Improving a nanobody against a polyhydroxyalkanoic acid system family protein

The target is a polyhydroxyalkanoic acid system family protein from Candidatus Accumulibacter.

Target sequence: MSEIIIRRRHDKSLAEARTAAEHMAGELQEEFGLDYAWDGNRMRFKRPGVTGELTLDEKEVSLSIRLGLLLFAVKPAIERAAHRYFDENFPV

Starting nanobody, numbered sequentially from its first residue: EVQLQASGGGLVQAGGSLRLSCAASRSILSLAIVGWYRQAPGKQRELVASIRSDGSTNYPDSVKGRFAISRDNAENTVYLQMNSLKPEDTAVYYCNTRLTRYVQFWGQGTQVTVSS

The predicted pose of the binder on its target:
Amino acid sequence: MSEIIIRRRHDKSLAEARTAAEHMAGELQEEFGLDYAWDGNRMRFKRPGVTGELTLDEKEVSLSIRLGLLLFAVKPAIERAAHRYFDENFPV
Amino acid sequence: EVQLQASGGGLVQAGGSLRLSCAASRSILSLAIVGWYRQAPGKQRELVASIRSDGSTNYPDSVKGRFAISRDNAENTVYLQMNSLKPEDTAVYYCNTRLTRYVQFWGQGTQVTVSS
């Protein structure tokens, strides 16, 4: 399976959660060329070999990542990295 | 697991040229930032060239104009062309590939020695 799904509770307001998501995406955009756009409380994102979306509600942040074929061998490393980005931006 | 193999080092006289190769065990270099680093005795490891997935390159002033990084996606290999070599370029050279701040892989080094 080439998809990574992460769900995490947060204690932020929706506005604060959006700011945290934008901080995370902005870092990846600047350094690694990730493009993103919002559709309501859903952020769709992509870069070469990676697409996905981040969904915010009042209590939870959800992340779905689809990996292209070339990244299958490093899927566990990418999943661990996604958790670390969440720890930094949505600390519990 | 991604393995990187750096090769092409050796002994060369000042003013000479060398071409280093970094071969990856997986076809990921077209999706990553690939960098060449060097470490001289008693110094910290420093970046000397990088190439992004979109092909853009970056060099510190110490090597700009003398070093050129390139990527061959069909061969899954990144090269460092080093021209006008100086004794201060003597170091172990390492390649690195990064997909995120937390996902990166290092190659073993290759020794470059530039004699005066």
């Amino acid at each position: 399976m080439s998809e990574i799904i992460i769900r995490r509770r947060h204690d932020k307001s929706l506005a604060e959660a959006r700011t945290a998501a934008e901080h995370m995406a902005g870092e990846l955009q600047e350094e690694f060329g990730l493009d993103y756009a919002w559709d309501g409380n859903r952020m769709r994102f992509k870069r070469p070999g990676v697409t996905g979306e981040l969904t915010l509600d009042e209590k939870e942040v959800s992340l779905s990542i689809r990996l292209g074929l070339l990244l299958f061998a490093v899927k566990p490393a990418i999943e661990r990295a996604a958790h670390r980005y969440f720890d930094e931006n949505f600390p519990v | 697991e991604v393995q990187l193999q750096a090769s092409g080092g050796g002994l060369v006289q000042a003013g000479g040229s060398l071409r280093l190769s970094c071969a990856a065990s997986r076809s990921i270099l077209s999706l990553a930032i690939v960098g060449w680093y060097r470490q001289a005795p008693g110094k910290q490891r420093e970046l000397v060239a990088s190439i992004r997935s979109d092909g853009s390159t970056n060099y510190p002033d110490s090597v700009k104009g003398r070093f050129a990084i390139s990527r061959d996606n069909a061969e899954n290999t990144v090269y460092l062309q080093m021209n006008s070599l100086k004794p201060e370029d003597t170091a172990v050279y390492y390649c690195n590939t990064r997909l995120t701040r937390y996902v990166q892989f290092w190659g073993q080094g290759t020794q470059v020695t530039v004699s005066s």

Every structure described here is a prediction, and so is every verdict on binding; nothing was measured.

The first mutant carried L31D, in the binder's CDR1. By the model, it was far less likely to bind than the starting nanobody, which stayed the working design. L31 had rested against the target's P48, G49, L70 and L71, while its backbone hydrogen-bonded to the target's R47. The model could not place D31 reliably, so its new contacts cannot be read. The likely problem is a negative charge put where a greasy side chain had met two leucines.

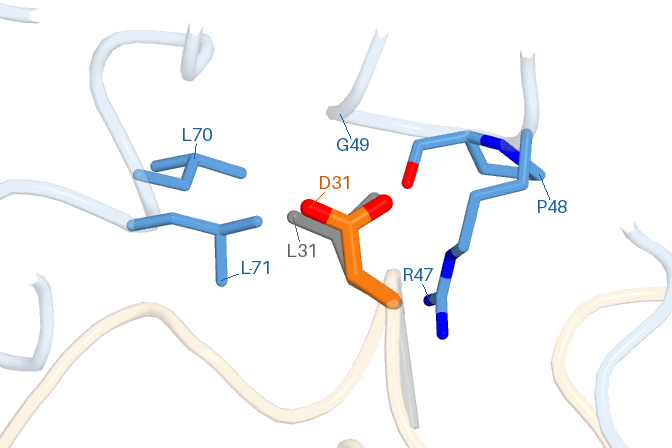
Close-up of L31D laid onto the earlier design's pose, with the old side chain in gray, the new one in orange and the target's R47, P48, G49, L70 and L71 in blue. Dashes in these pictures mark polar contacts in a single prediction; the text follows the consensus of the predictions, so the two can differ.

Next came A32V, one position along in CDR1. This mutant was about as likely to bind as the working design, by the model, and was not carried forward. A32 had only grazed the target's R47, and V32 made no lasting contact at all. Elsewhere, the binder's L99 now touched the target's I78 and T100 touched L28, yet the prediction did not move. A small greasy residue replaced another at a spot with little contact, which may be why so little changed.

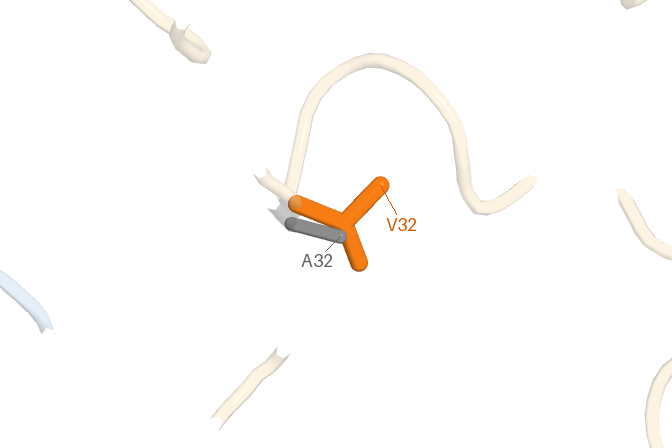
Close-up of A32V, with no target residue close enough to be drawn.

The next edit was R101N, in CDR3. The model saw essentially no difference in the likelihood of binding, and the working design stayed as it was. R101 had formed salt bridges with the target's E27 and E88, and its backbone had hydrogen-bonded to Y85. N101 kept the backbone bond and lay against the target's F32, but it has no charge to offer the two glutamates. Losing both salt bridges might be expected to hurt, and the contacts do not fully explain why it did not.

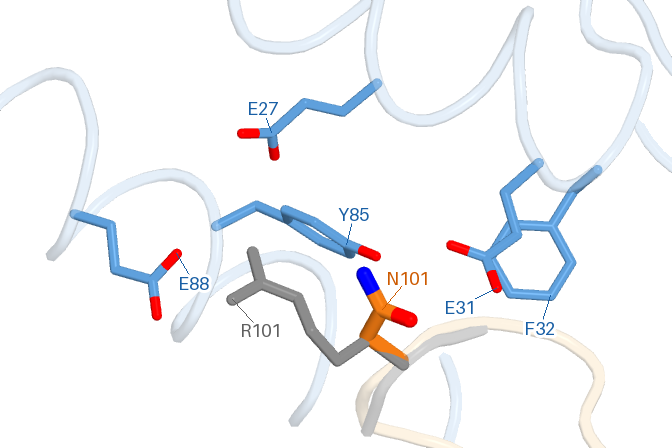
Close-up of R101N, with the target's E27, E31, F32, Y85 and E88.

Y102I followed, also in CDR3. By the model, this mutant was less likely to bind, and it was set aside. Y102 had lain against the target's A81, R84, Y85 and E88, with a hydrogen bond to E88. I102 had no dependable predicted position, so its contacts are unknown. Isoleucine is greasy but has no aromatic ring, and that loss may be what counted.

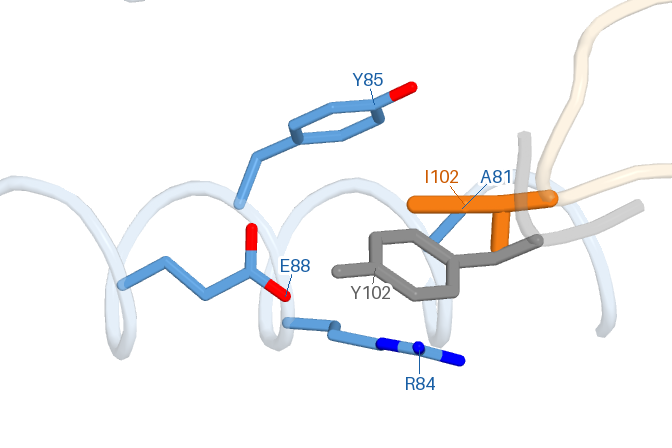
Close-up of Y102I, with the target's A81, R84, Y85 and E88.

Another mutant paired R52H, in CDR2, with Y102W, in CDR3. It too was less likely to bind, according to the model, so neither edit was kept. R52 had hydrogen-bonded to the backbone of the target's E30 and E31; H52 merely grazed E31. W102 still covered A81, R84 and Y85 but no longer touched E88. The backbone bonds from the binder's L99 to R47 and from R101 to Y85 were lost as well. Tryptophan's extra bulk may have disturbed the loop, but the pair cannot show which edit did the harm.

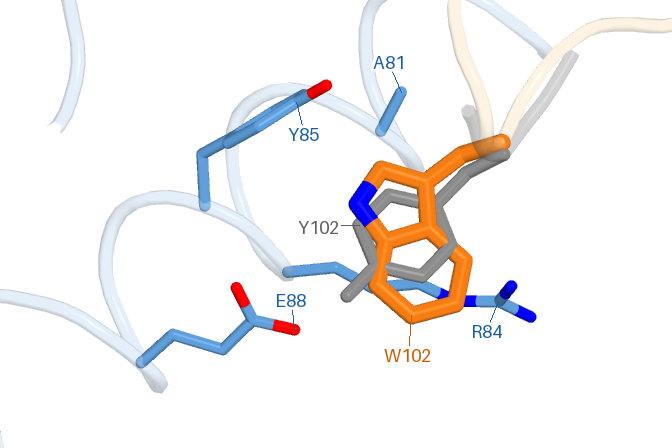
Close-up of Y102W, from the mutant that also carried R52H, with the target's A81, R84, Y85 and E88.

Y102F changed the same CDR3 position by removing only the tyrosine's hydroxyl. This mutant was more likely to bind, by the model, and became the working design. F102 kept the contacts with the target's A81, R84, Y85 and E88 and gave up the hydrogen bond to E88. The ring therefore seems to matter more here than the hydroxyl, whose polarity may cost more than its one bond returns.

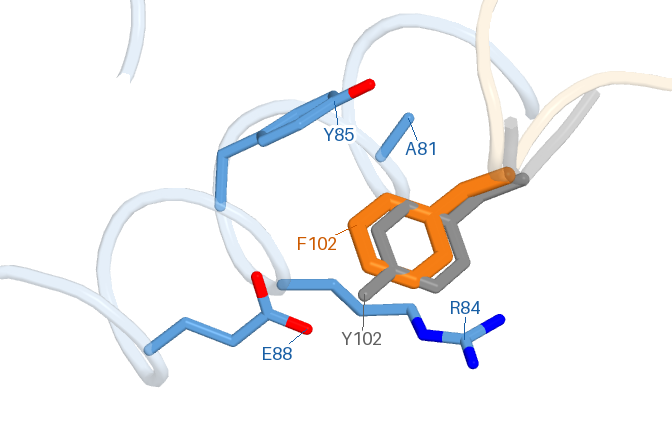
Close-up of Y102F, with the target's A81, R84, Y85 and E88.

With F102 in place, S53V was tried in CDR2. The mutant came out about as likely to bind as the working design, by the model, so S53 remained. S53 had only brushed the target's P48, whereas V53 settled against it. Valine is greasier than serine and suits a proline neighbor, but that added contact was apparently too small to shift the prediction by itself.

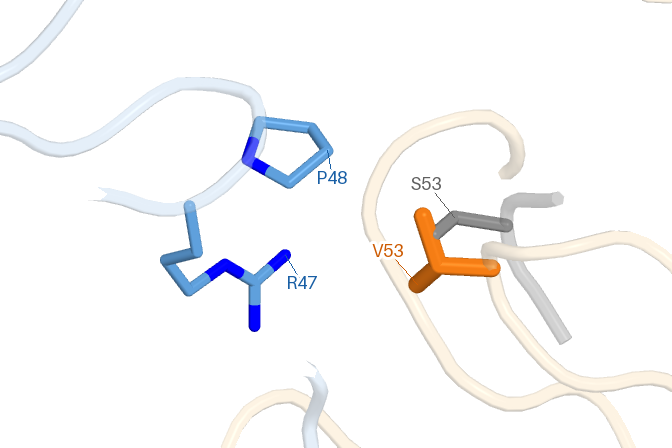
Close-up of S53V, with the target's R47 and P48.

A double mutant then combined A32F and I33N, neighbors in CDR1. By the model it was more likely to bind, and both edits were carried forward. F32 reached the target's L71, where A32 had only skimmed R47. I33 had touched E31 and F32 of the target; the N33 side chain instead hydrogen-bonded to the backbone of E31. Other contacts shifted too. The binder's R52 exchanged its bond to the backbone of E31 for one to the backbone of E30, plus a salt bridge with E31, and L99 touched I78. In return, R98 lost its salt bridge with E31, and L99 lost its backbone bond to R47. A large aromatic side chain facing a leucine is a plausible source of the gain, though the edits arrived together and cannot be ranked.

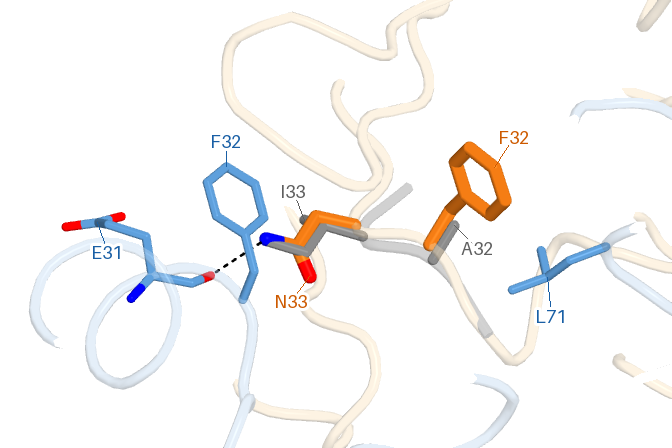
Close-up of A32F and I33N, with the target's E31, F32 and L71.

S27N came next, near the start of CDR1. The model rated this mutant about level with the working design in likelihood of binding, and S27 was retained. Both S27 and N27 did no more than graze the target's L70. Swapping one small polar residue for another at the edge of the contact probably gave the target little to notice.

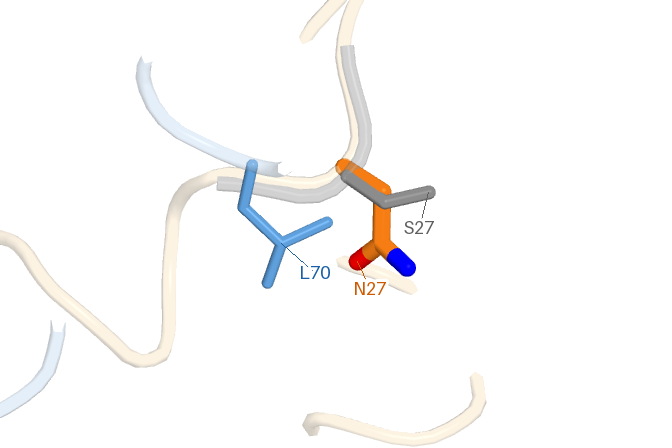
Close-up of S27N, with the target's L70.

L99D put a charge in the middle of CDR3. The mutant was far less likely to bind, by the model, and the working design stood. L99 had been resting against the target's L71 and I78, both greasy. D99 could not be placed with any assurance, so no new contacts can be described. An acidic side chain is a poor match for that leucine and isoleucine, which probably explains the large drop.

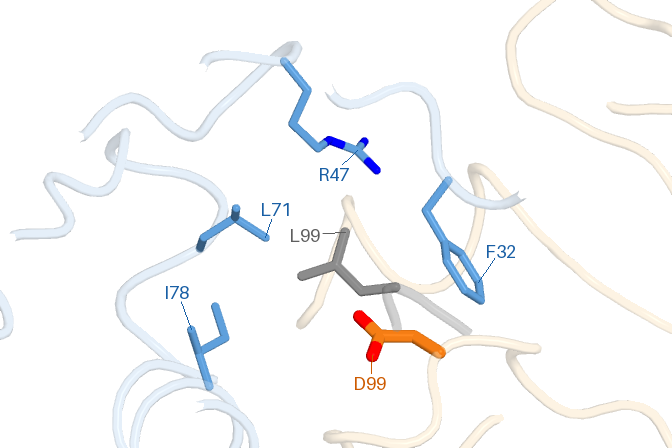
Close-up of L99D laid onto the earlier design's pose, with the target's F32, R47, L71 and I78.

Another double mutant joined V34T, in CDR1, to S53V, in CDR2. The model judged it more likely to bind, and both edits entered the working design. Position 34 had no steady contact with the target before or after. S53 had only grazed R47, while V53 lay against P48. The binder's R52 regained its hydrogen bond to the backbone of E31 but lost the salt bridge with that residue, and L99 let go of L71. The greasy contact between V53 and P48 may have helped, but S53V had made no difference in an earlier background, so the credit remains unassigned.

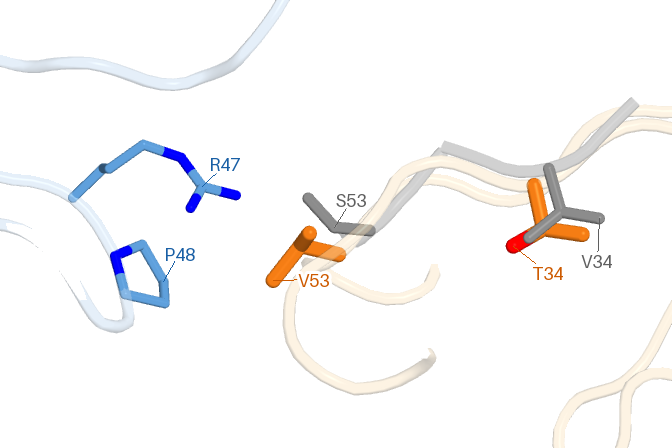
Close-up of V34T and S53V, with the target's R47 and P48.

L31Q returned to the CDR1 leucine, this time with a polar but uncharged side chain. By the model, the mutant was less likely to bind, and L31 stayed. On paper the contacts looked no poorer. Q31 kept the backbone bond to the target's R47, still touched P48, L70 and L71, and added a side-chain hydrogen bond to the backbone of G49. The probable cost is polarity, since a glutamine amide is less at home than leucine beside two leucines.

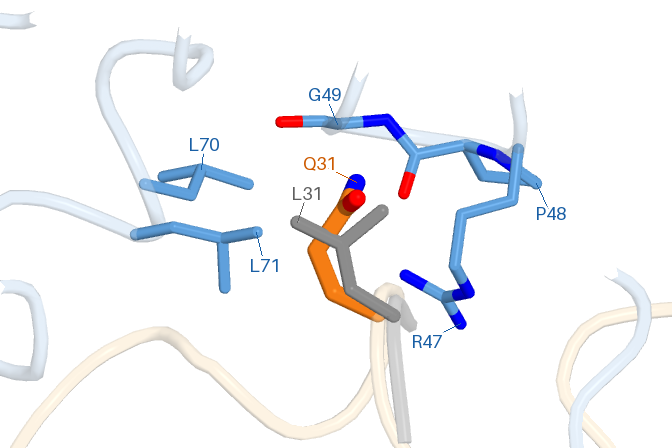
Close-up of L31Q, with the target's R47, P48, G49, L70 and L71.

T100G stripped a side chain from CDR3. This mutant was far less likely to bind, by the model, and was dropped. T100 had rested against the target's L28 and Y85; G100 only skimmed E31, F32 and Y85. Neighbors rearranged around it. L99 moved onto F32 and R101 formed a salt bridge with E31, but N33 and R52 both lost their hydrogen bonds to the backbone of E31, and R98 left F32. Glycine has no side chain to fill the space and makes a loop more flexible, which may be why the new contacts did not compensate.

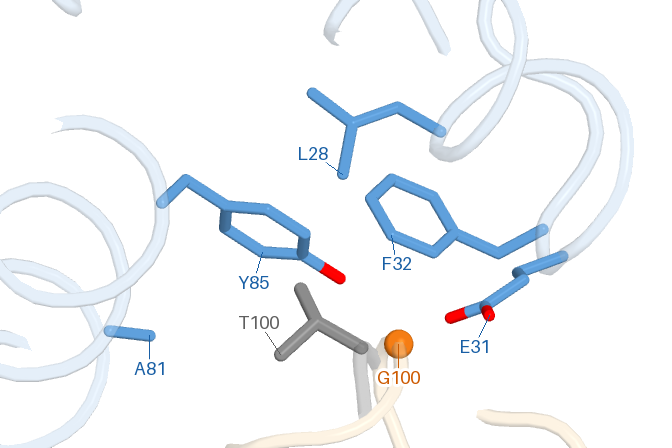
Close-up of T100G, with the target's L28, E31, F32, A81 and Y85.

F102Y and V103A were then made together, side by side in CDR3. The pair was less likely to bind, by the model, and the working design kept F102 and V103. Y102 covered the same target residues as F102 and recovered the hydrogen bond to E88. A103 only grazed A77 and A81, whereas V103 had lain against A77 and I78. L99 gained contact with R47, while R52 lost its bond to the backbone of E31. Alanine's smaller side chain fills less space beside I78, but restoring the hydroxyl may also have contributed, and this mutant cannot separate the two.

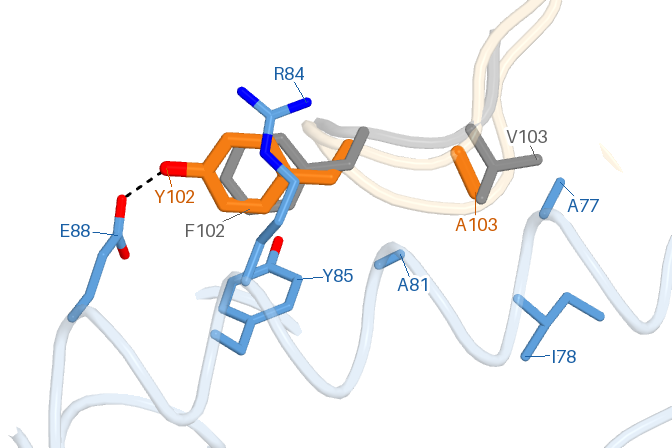
Close-up of F102Y and V103A, with the target's A77, I78, A81, R84, Y85 and E88.

F32I tested the CDR1 phenylalanine alone. The model made this mutant less likely to bind, and F32 was kept. F32 had rested against the target's L71; I32 only brushed R47. R52 also lost its hydrogen bond to the backbone of E31, and V103 lost I78, while the backbone of the binder's E1 gained a bond to the backbone of A73. Isoleucine is greasy but smaller and not aromatic, so it probably could not replace the contact with L71.

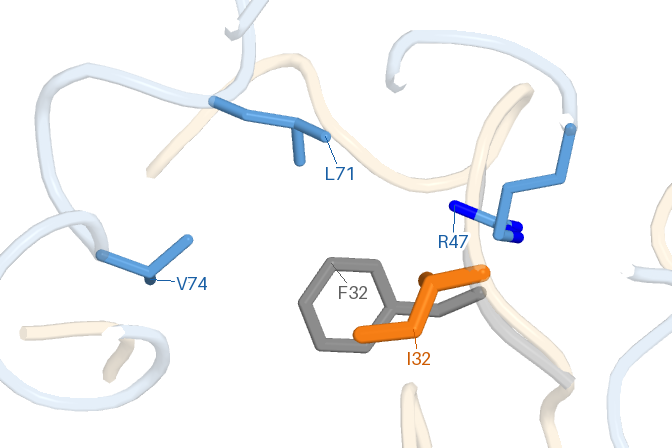
Close-up of F32I, with the target's R47, L71 and V74.

F32K was next combined with R52G, changing CDR1 and CDR2 at once. The result was far less likely to bind, by the model, and neither edit was carried forward. F32 had touched the target's L71, and the R52 side chain had hydrogen-bonded to the backbone of E31. Neither K32 nor G52 had a trustworthy predicted position. Lysine brings charge to a greasy contact and glycine removes the arginine's side chain entirely, so either could be to blame.

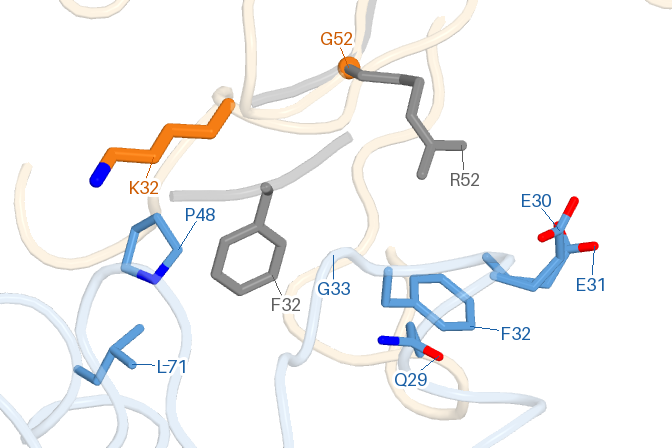
Close-up of F32K and R52G laid onto the earlier design's pose, with the target's E31, F32, P48 and L71 among the residues drawn.

S27M and L99V were also tried as a pair, in CDR1 and CDR3. Their mutant was far less likely to bind, by the model, and the working design was unchanged. M27 grazed the target's V74 where S27 had grazed L70. V99 only skimmed F32 and I78, while L99 had rested firmly on I78. The binder's I28 gained L70, but L31 lost L70, V53 lost P48 and T100 lost L28. Valine is shorter than leucine and may not reach far enough, though the part played by S27M is unknown.

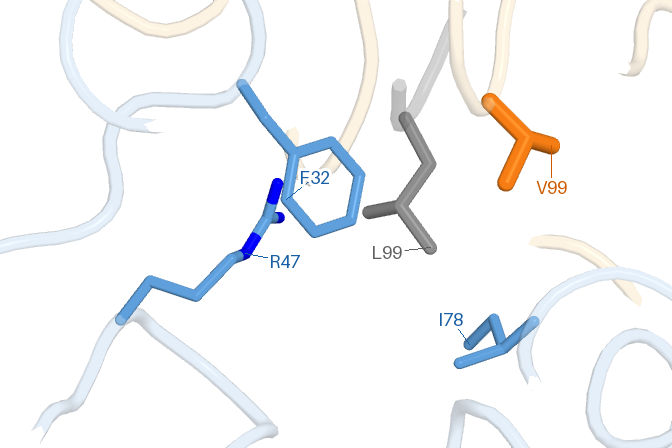
Close-up of L99V, from the mutant that also carried S27M, with the target's F32, R47 and I78.

The best design overall was therefore the one carrying A32F, I33N, V34T, S53V and Y102F. By the model, it was far more likely to bind than the starting nanobody.

Final sequence: EVQLQASGGGLVQAGGSLRLSCAASRSILSLFNTGWYRQAPGKQRELVASIRVDGSTNYPDSVKGRFAISRDNAENTVYLQMNSLKPEDTAVYYCNTRLTRFVQFWGQGTQVTVSS

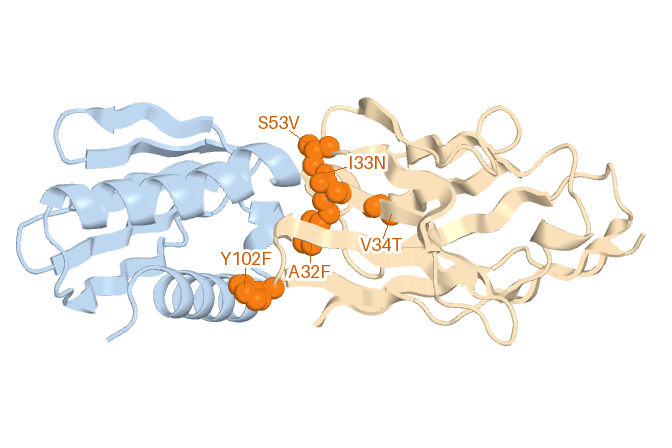
The whole final complex, with the target in pale blue, the binder in pale orange and the side chains that differ from the start shown as orange spheres.

The predictions favor a binder that meets this target's greasy patch with greasy side chains of the right size. Position 31 wants leucine, against P48, L70 and L71: a polar glutamine was predicted to weaken binding and a charged aspartate to weaken it badly. Position 99 also favors leucine, near I78, and aspartate should be avoided there; valine looks doubtful, but was tried only alongside S27M. At position 32, phenylalanine facing L71 was preferred to isoleucine, and lysine fared badly in a pair.

Position 102 favors phenylalanine against A81, R84, Y85 and E88. Removing the tyrosine's hydroxyl helped, and isoleucine was a poor substitute for the ring. Tryptophan did poorly too, but only together with R52H. Position 100 needs a real side chain, since threonine was strongly preferred to glycine. Valine at 103 probably suits A77 and I78 better than alanine, a lesson blurred by the edit made with it.

Polar contacts deserve more caution. N33 and R52 both hydrogen-bond to the backbone of E31 in the final model, but neither was tested alone. R101 pairs with E27 and E88, yet asparagine did as well in the starting nanobody, so those salt bridges may not be essential. V53 touches P48, but showed a benefit only together with V34T. Position 27 tolerated asparagine. Overall, the predictions advise against placing charge or extra polarity on the greasy contacts, and against counting a new hydrogen bond as a gain in itself.